Scientist: The target is the DNA sulfur modification protein DndE. Its site is mostly helical, with hydrophobic patches bordered by charged residues.

Target sequence: MMEERDLRKYWSAYTDAWKLMKNRQMVKQEHVAQMIKKHGNPVMSRLFCLVVWQEIKRINSGGAPLQDKQYEECLTGAWKLFKQYSDPNDTEEYWNGLVDMIGAMSKEYGNCSFISNVLIHVTLEELERIWRSKKQ

Starting 66-residue minibinder: MTAYEEFKELYSEISPEVFNKIMALKKAARIPFVEFIEEVIKEDKDEDLLKAYKEMLEKRKSYVAN

Predicted starting complex, target first:
Amino acid sequence: MMEERDLRKYWSAYTDAWKLMKNRQMVKQEHVAQMIKKHGNPVMSRLFCLVVWQEIKRINSGGAPLQDKQYEECLTGAWKLFKQYSDPNDTEEYWNGLVDMIGAMSKEYGNCSFISNVLIHVTLEELERIWRSKKQ
Amino acid sequence: MTAYEEFKELYSEISPEVFNKIMALKKAARIPFVEFIEEVIKEDKDEDLLKAYKEMLEKRKSYVAN
């Protein structure tokens, strides 16, 4: 099971992403870059920054934003999913459960690109990296 | 090792069903994401981040090719 100190670092990454989305009208690429440099997990931080920046650019290009509450719910939900699955293993039950939860959560938000990108490119890929490191 | 090779190594021992489900998820999300990374590389002014983004792009291009 993951230590509380490590869980706090992951929570910080999700809450920083939410902060950027809450203030998205004022966010420039340099603010997104600062989020990467702040965190000690550079791969996850880079992916999170890319996902956040992609959503901001989508909105700036005329895409409809989600409601502010929905951005908060998406990121909190993704964090809770990460925490629930934070101890990966090689069982079919674990990975099927994770995939099913990603699908259910994405559907809850109309399969919007933001929630899918967070769950797949950030949450899922970080759990895969954790599992790979445990097999060493 | 490419991202696709890491994916195959990771899931091939679990089950074909899990492999196929996750591959479908990643393919659906990945092509637009790779294209987006290419755009960010053109715009980024920070050389350390630019290097990091190029490495991420190269690794993830393997999903598009396969």

How do they fit together?

Colleague: The binder's first helix meets target Trp95 and Trp131, its second runs past target Val99 and Ile120 to Leu50, and its third covers target Ile36 and Arg46. All structures and binding effects here are computed, not measured.

Scientist: What does K21Y, in the binder's second helix, do?

Colleague: Predicted binding is far weaker. Binder Lys21 hydrogen-bonds to target Asn96, rests against Val99 and pairs with Asp100. Tyrosine lacks that charge, but this variant has no reliable pose to interpret.

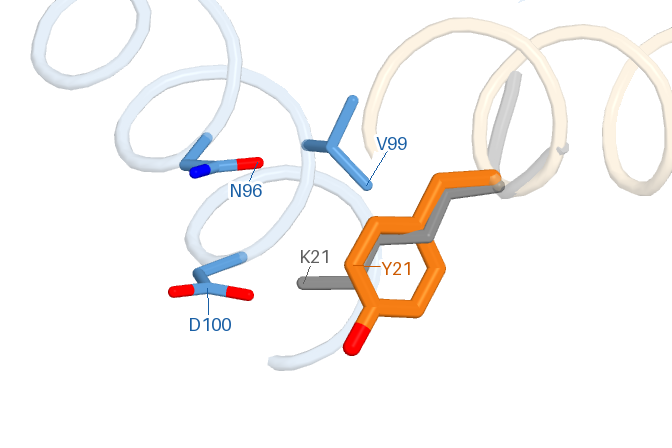
K21Y beside target Asn96, Val99 and Asp100, with the old side chain gray, the new one orange and target residues blue. Only one of the repeated predictions is pictured each time, with dashes for its possible hydrogen bonds; only those that persist from model to model count as bonds in the text.

Scientist: And D44S/M56D, in a loop and the third helix?

Colleague: The pair is strongly favored by the calculation and becomes the current lead. Binder Met56 lay against target Arg46, Leu47 and Leu50, whereas Asp56 forms a salt bridge with that arginine. Binder Ser44 gives up a hydrogen bond to target Gln29. The charge pairing plausibly helps, though neither replacement is tested alone.

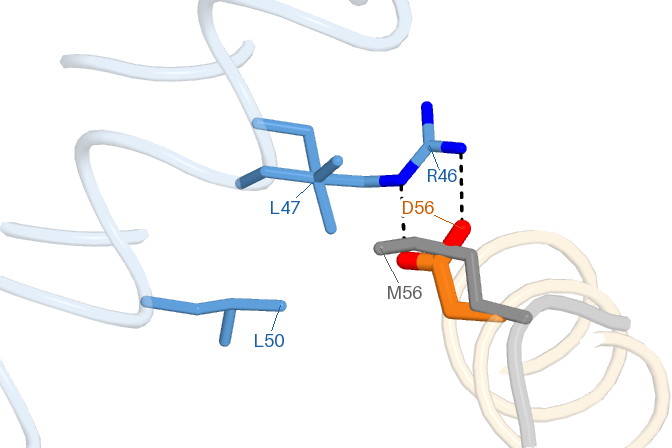
M56D with target Arg46, Leu47 and Leu50.

Scientist: How about L10R/Y53A, in the first and third helices?

Colleague: It underperforms badly in silico. Binder Arg10 keeps target Trp131 but trades Glu128 for Lys135. Binder Tyr53 covered target Ile36, Arg46 and Leu50, while alanine only grazes Leu50. Losing the ring probably leaves a gap, but either change could contribute.

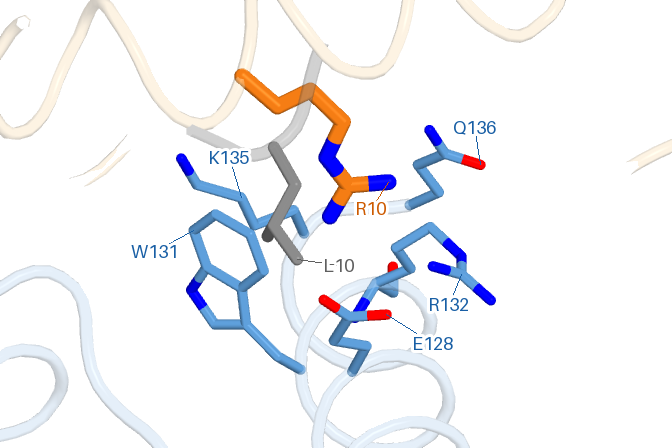
L10R with target Glu128, Trp131, Arg132 and Lys135.

Scientist: What happens with L10E/V18F, in the first two helices?

Colleague: It is predicted to be very harmful. Binder Leu10 touched target Glu128 and Trp131, and binder Val18 touched target Trp95. Repulsion between glutamates or crowding by phenylalanine is conceivable, but no dependable pose emerges.

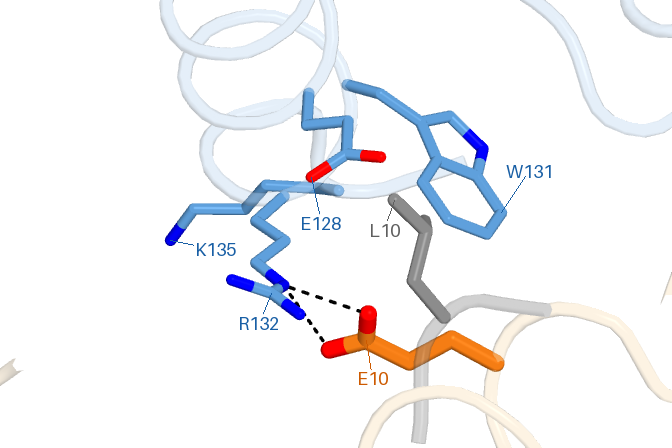
L10E with target Glu128, Trp131, Arg132 and Lys135.

Scientist: And L49K, in the third helix?

Colleague: Predicted binding is much weaker. Binder Leu49 nestles against target Ala33, Ile36 and Lys37, whereas lysine finds no lasting contact. This patch seems to need a nonpolar partner, and its own lysine may repel another.

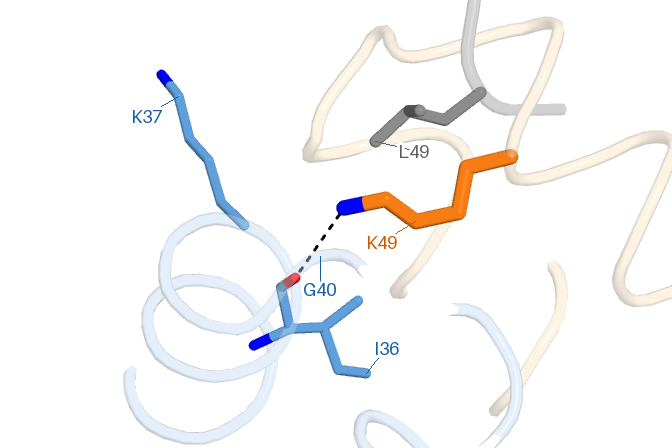
L49K near target Ile36, Lys37 and Gly40, with the old binder overlaid on the new pose.

Scientist: What does V18I do in the second helix?

Colleague: It is predicted to be harmless, without clear gain, so the current lead stays. Binder Ile18 keeps target Trp95 and also reaches Asn96, while binder Lys21 loses its bridge to target Asp100. An extra methyl group apparently fits.

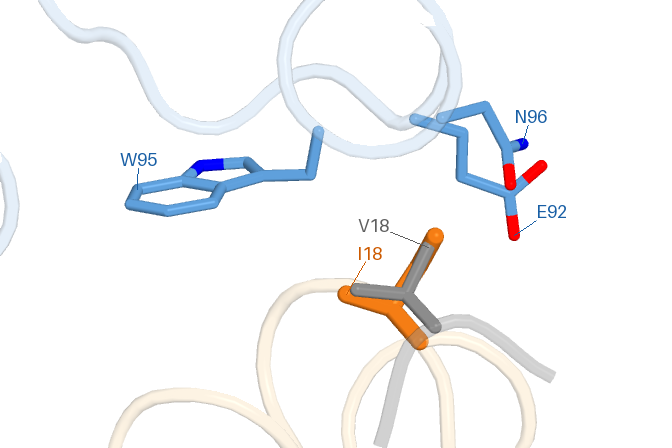
V18I with target Glu92, Trp95 and Asn96.

Scientist: And S15N, in the first loop?

Colleague: The calculation disfavors it. Both side chains touch and hydrogen-bond to target Glu92. Neighboring contacts shift, including binder Ile14 leaving that glutamate, but they don't clearly explain the decline.

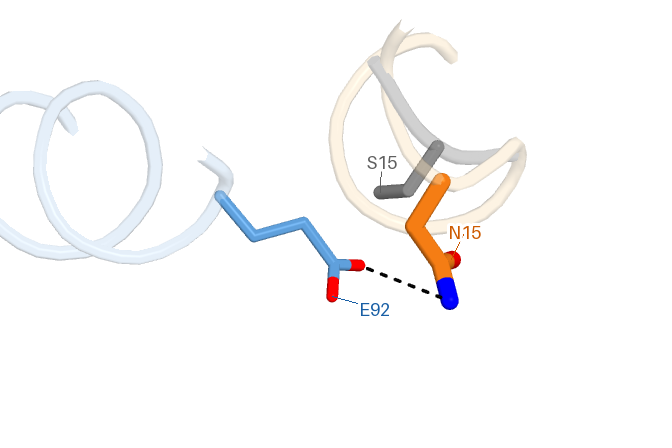
S15N with target Glu92.

Scientist: What about E39W/S44T, in the second helix and following loop?

Colleague: That trial underperforms by a wide margin in silico. Binder Glu39 only brushed target Lys57, and tryptophan now lies against target Gln29 and Trp53. Binder Thr44 loses serine's faint touch on Gln29. Meanwhile, binder Phe33 and Phe36 lose target Val51 and Gln54, respectively, so the new packing may come at the expense of the old.

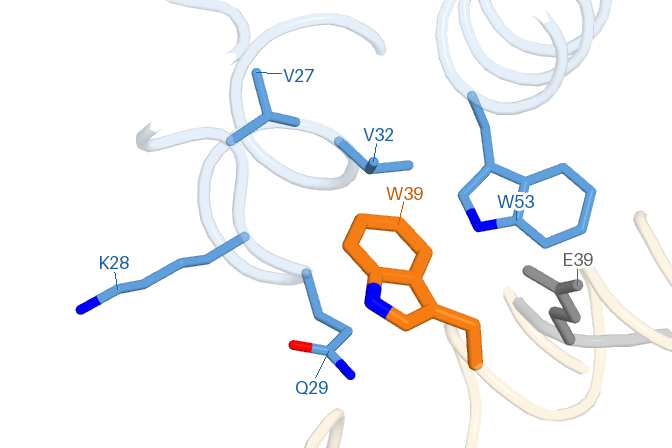
E39W near target Gln29, Val32 and Trp53, with the old binder overlaid on the new pose.

Scientist: And R30S, also in the second helix?

Colleague: Predicted binding is stronger, and it joins the current lead. Either residue merely skims target His121, so the benefit is probably indirect. Binder Tyr11 gains target Trp131, binder Phe33 gains target Gln54, and binder Lys59 pairs with target Glu125, though other contacts disappear.

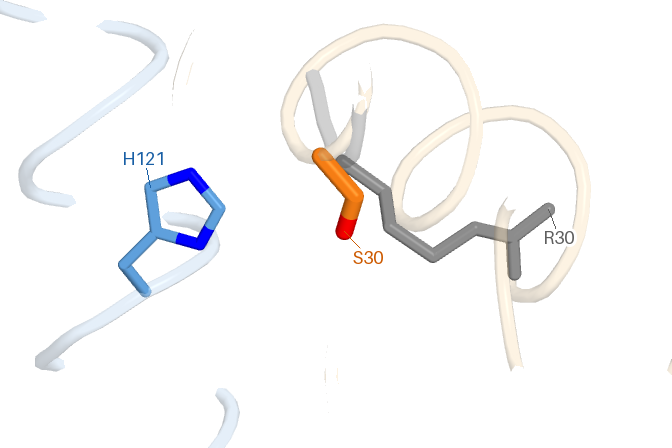
R30S with target His121.

Scientist: How does E6P/E13K, in the first helix, fare?

Colleague: It is disfavored by the calculation. Binder Glu13 sat near target Asp90 and paired with Lys135, while lysine pairs with Asp90 instead. Binder Pro6 makes fuller contact with target Arg132. However, binder Tyr11 loses target Trp95 and its hydrogen bond to Glu128. Proline may disturb the helix, but its effect isn't isolated.

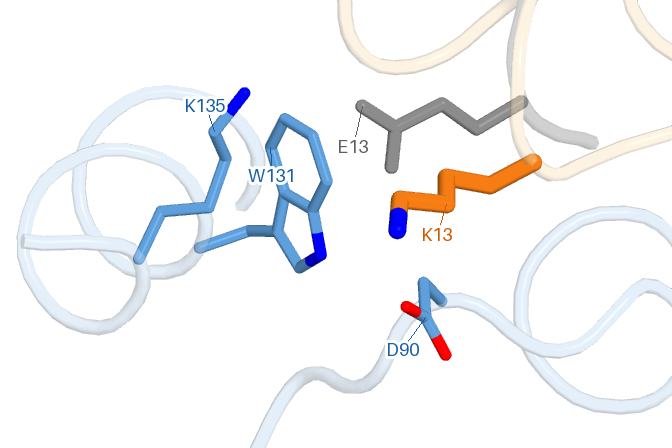
E13K with target Asp90, Trp131 and Lys135.

Scientist: And E13L/D56N?

Colleague: Predicted binding is weaker. Binder Leu13 loses the bridge to target Lys135 and finds no stable partner. Binder Asn56 touches target Leu50 instead of pairing with Arg46. Either lost charge could matter.

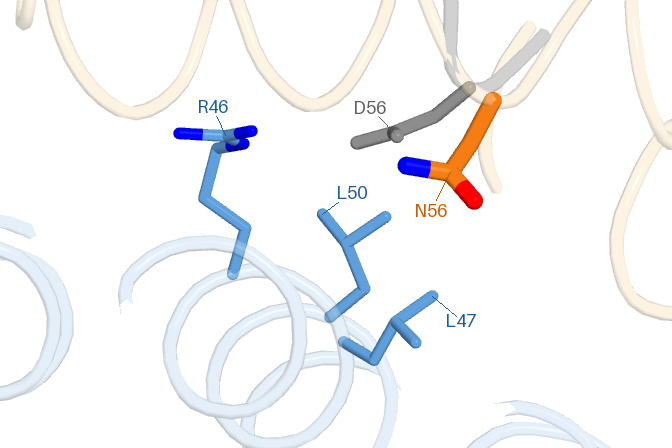
D56N with target Arg46, Leu47 and Leu50.

Scientist: What about F36I/D56S, in the second and third helices?

Colleague: The calculation strongly disfavors it. Binder Phe36 spans target Leu50, Trp53, Gln54 and Lys57, but isoleucine reaches only Gln54. Binder Ser56 drops the bridge to target Arg46. Aromatic packing and charge pairing vanish together, so their costs can't be separated.

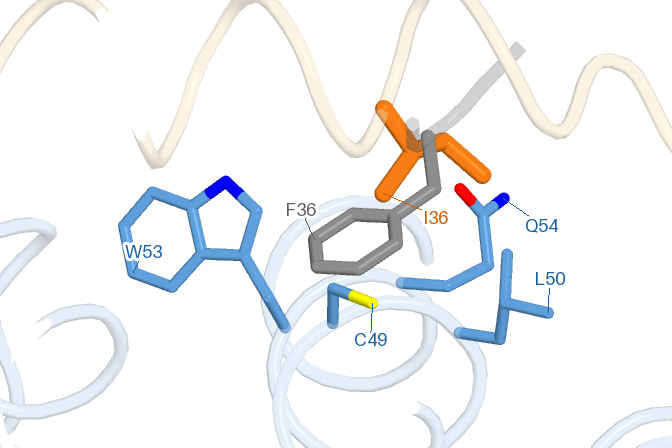
F36I near target Leu50, Trp53 and Gln54, with the old binder overlaid on the new pose.

Scientist: And K21Y/K26I, both in the second helix?

Colleague: It underperforms in silico. Binder Tyr21 keeps target Val99 but loses the hydrogen bond to Asn96. Binder Ile26 exchanges salt bridges with target Glu125 and Glu128 for packing against Ile120 and Leu124. The added nonpolar contact apparently fails to repay the polar losses.

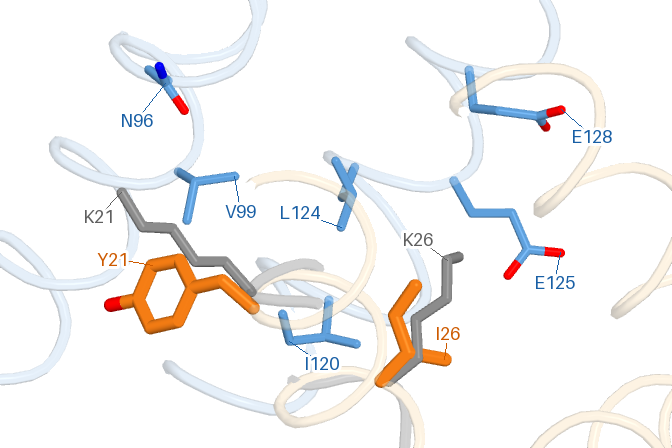
K21Y/K26I with target Asn96, Val99, Ile120, Leu124, Glu125 and Glu128.

Scientist: What does F7L/L10A do in the first helix?

Colleague: It outperforms the current lead in silico and takes its place. Binder Leu7 settles against target Glu128, which phenylalanine hardly reached. Binder Ala10 keeps target Trp131 while releasing Glu128 and Arg132, and binder Glu6 now pairs with that arginine. Smaller side chains may let the helix seat better, though the credit belongs to the pair.

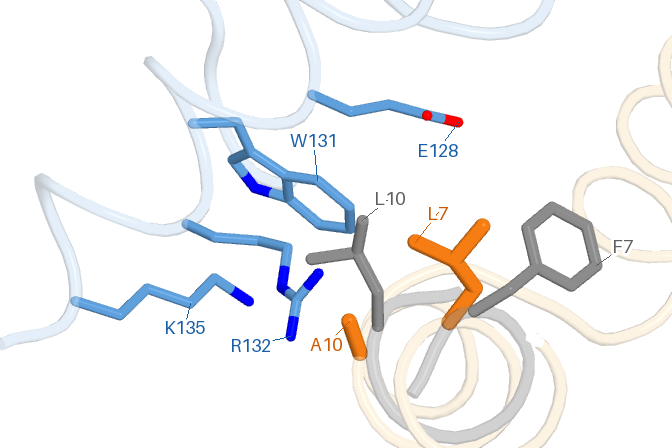
F7L/L10A with target Glu128, Trp131, Arg132 and Lys135.

Scientist: And D46P, in the loop before the third helix?

Colleague: It is predicted to be very harmful. Binder Asp46 pairs with target Lys37, and proline holds no contact. Binder Leu49 also loses that lysine, and binder Tyr53 loses target Ile36, suggesting that loop shape matters alongside charge.

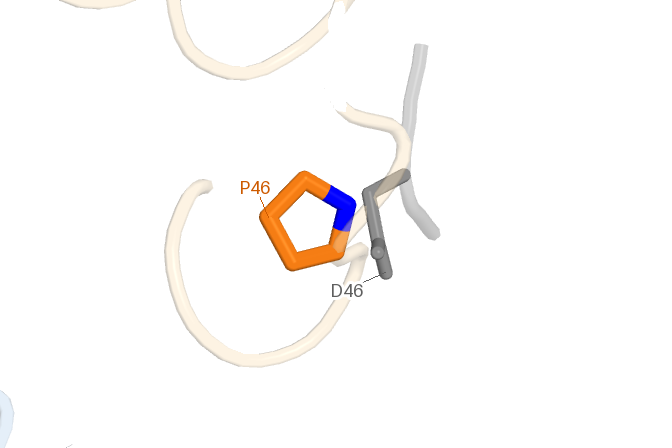
D46P, with the old binder overlaid on the new pose.

Scientist: How about E43H, at the second helix's end?

Colleague: Predicted binding is essentially unchanged, and it isn't kept. Binder Glu43 lightly brushes target Gln29 and Lys57, and histidine brushes only Gln29, so little seems at stake.

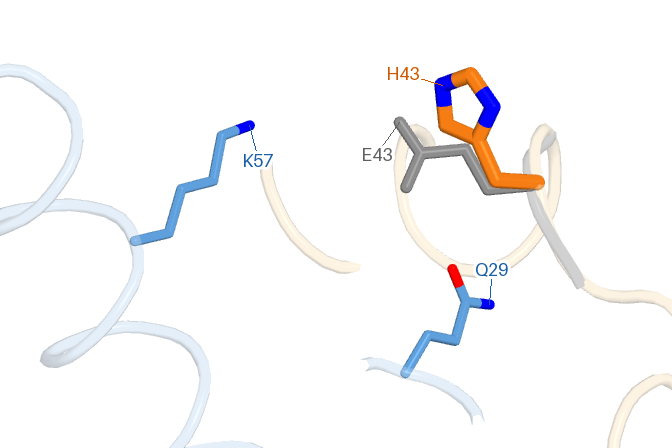
E43H with target Gln29 and Lys57.

Scientist: And E6H/L25F, in the first two helices?

Colleague: It performs about the same in silico, so the current lead stands. Binder His6 loses the bridge to target Arg132, while binder Phe25 adds target Ile102 to leucine's contacts with Val99 and Ile120. The effects may cancel, or both may be small.

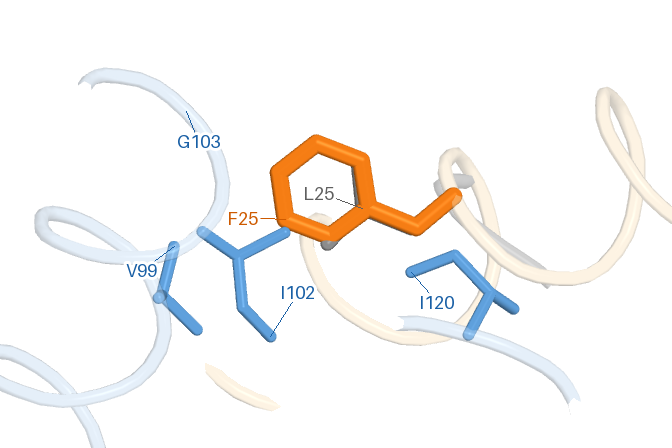
L25F with target Val99, Ile102 and Ile120.

Scientist: Which design ranks highest overall?

Colleague: The one carrying F7L/L10A/R30S/D44S/M56D, with far stronger predicted binding than the start and a confidently modelled interface.

Its sequence: MTAYEELKEAYSEISPEVFNKIMALKKAASIPFVEFIEEVIKESKDEDLLKAYKEDLEKRKSYVAN

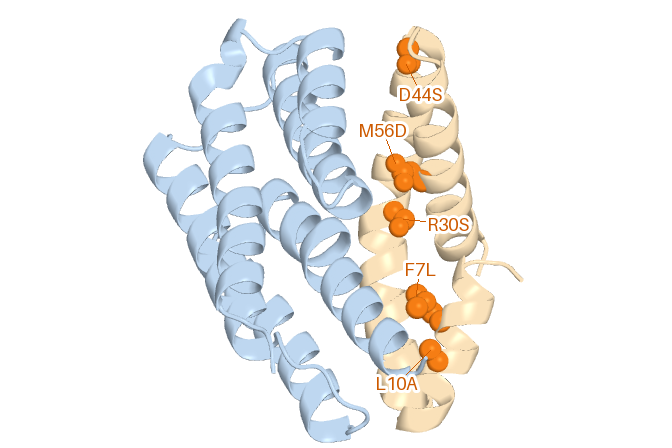
The final complex, with the target pale blue, the binder pale orange and side chains that differ from the start as orange spheres.

Scientist: So what does this target want from a binder?

Colleague: The predictions favor a broad nonpolar face. Binder aromatics Phe33, Phe36 and Tyr53 surround target Leu50, and binder Leu49 covers target Ile36. Binder Tyr11, Ile14 and Val18 meet target Trp95, while binder Ile22 and Leu25 meet target Val99.

Around that face, they favor complementary charges: binder Asp56 for target Arg46, binder Asp46 for target Lys37, and binder Lys26 for target Glu125 and Glu128. On the binder, they also prefer lysine at 21, serine at 15 and 30, and Leu7 together with Ala10.

They argue against tyrosine at binder position 21, proline at 46 and lysine at 49. Charging position 10, shrinking the aromatics at 36 or 53, and neutralizing 56 also look unfavorable, although that evidence comes only from paired replacements.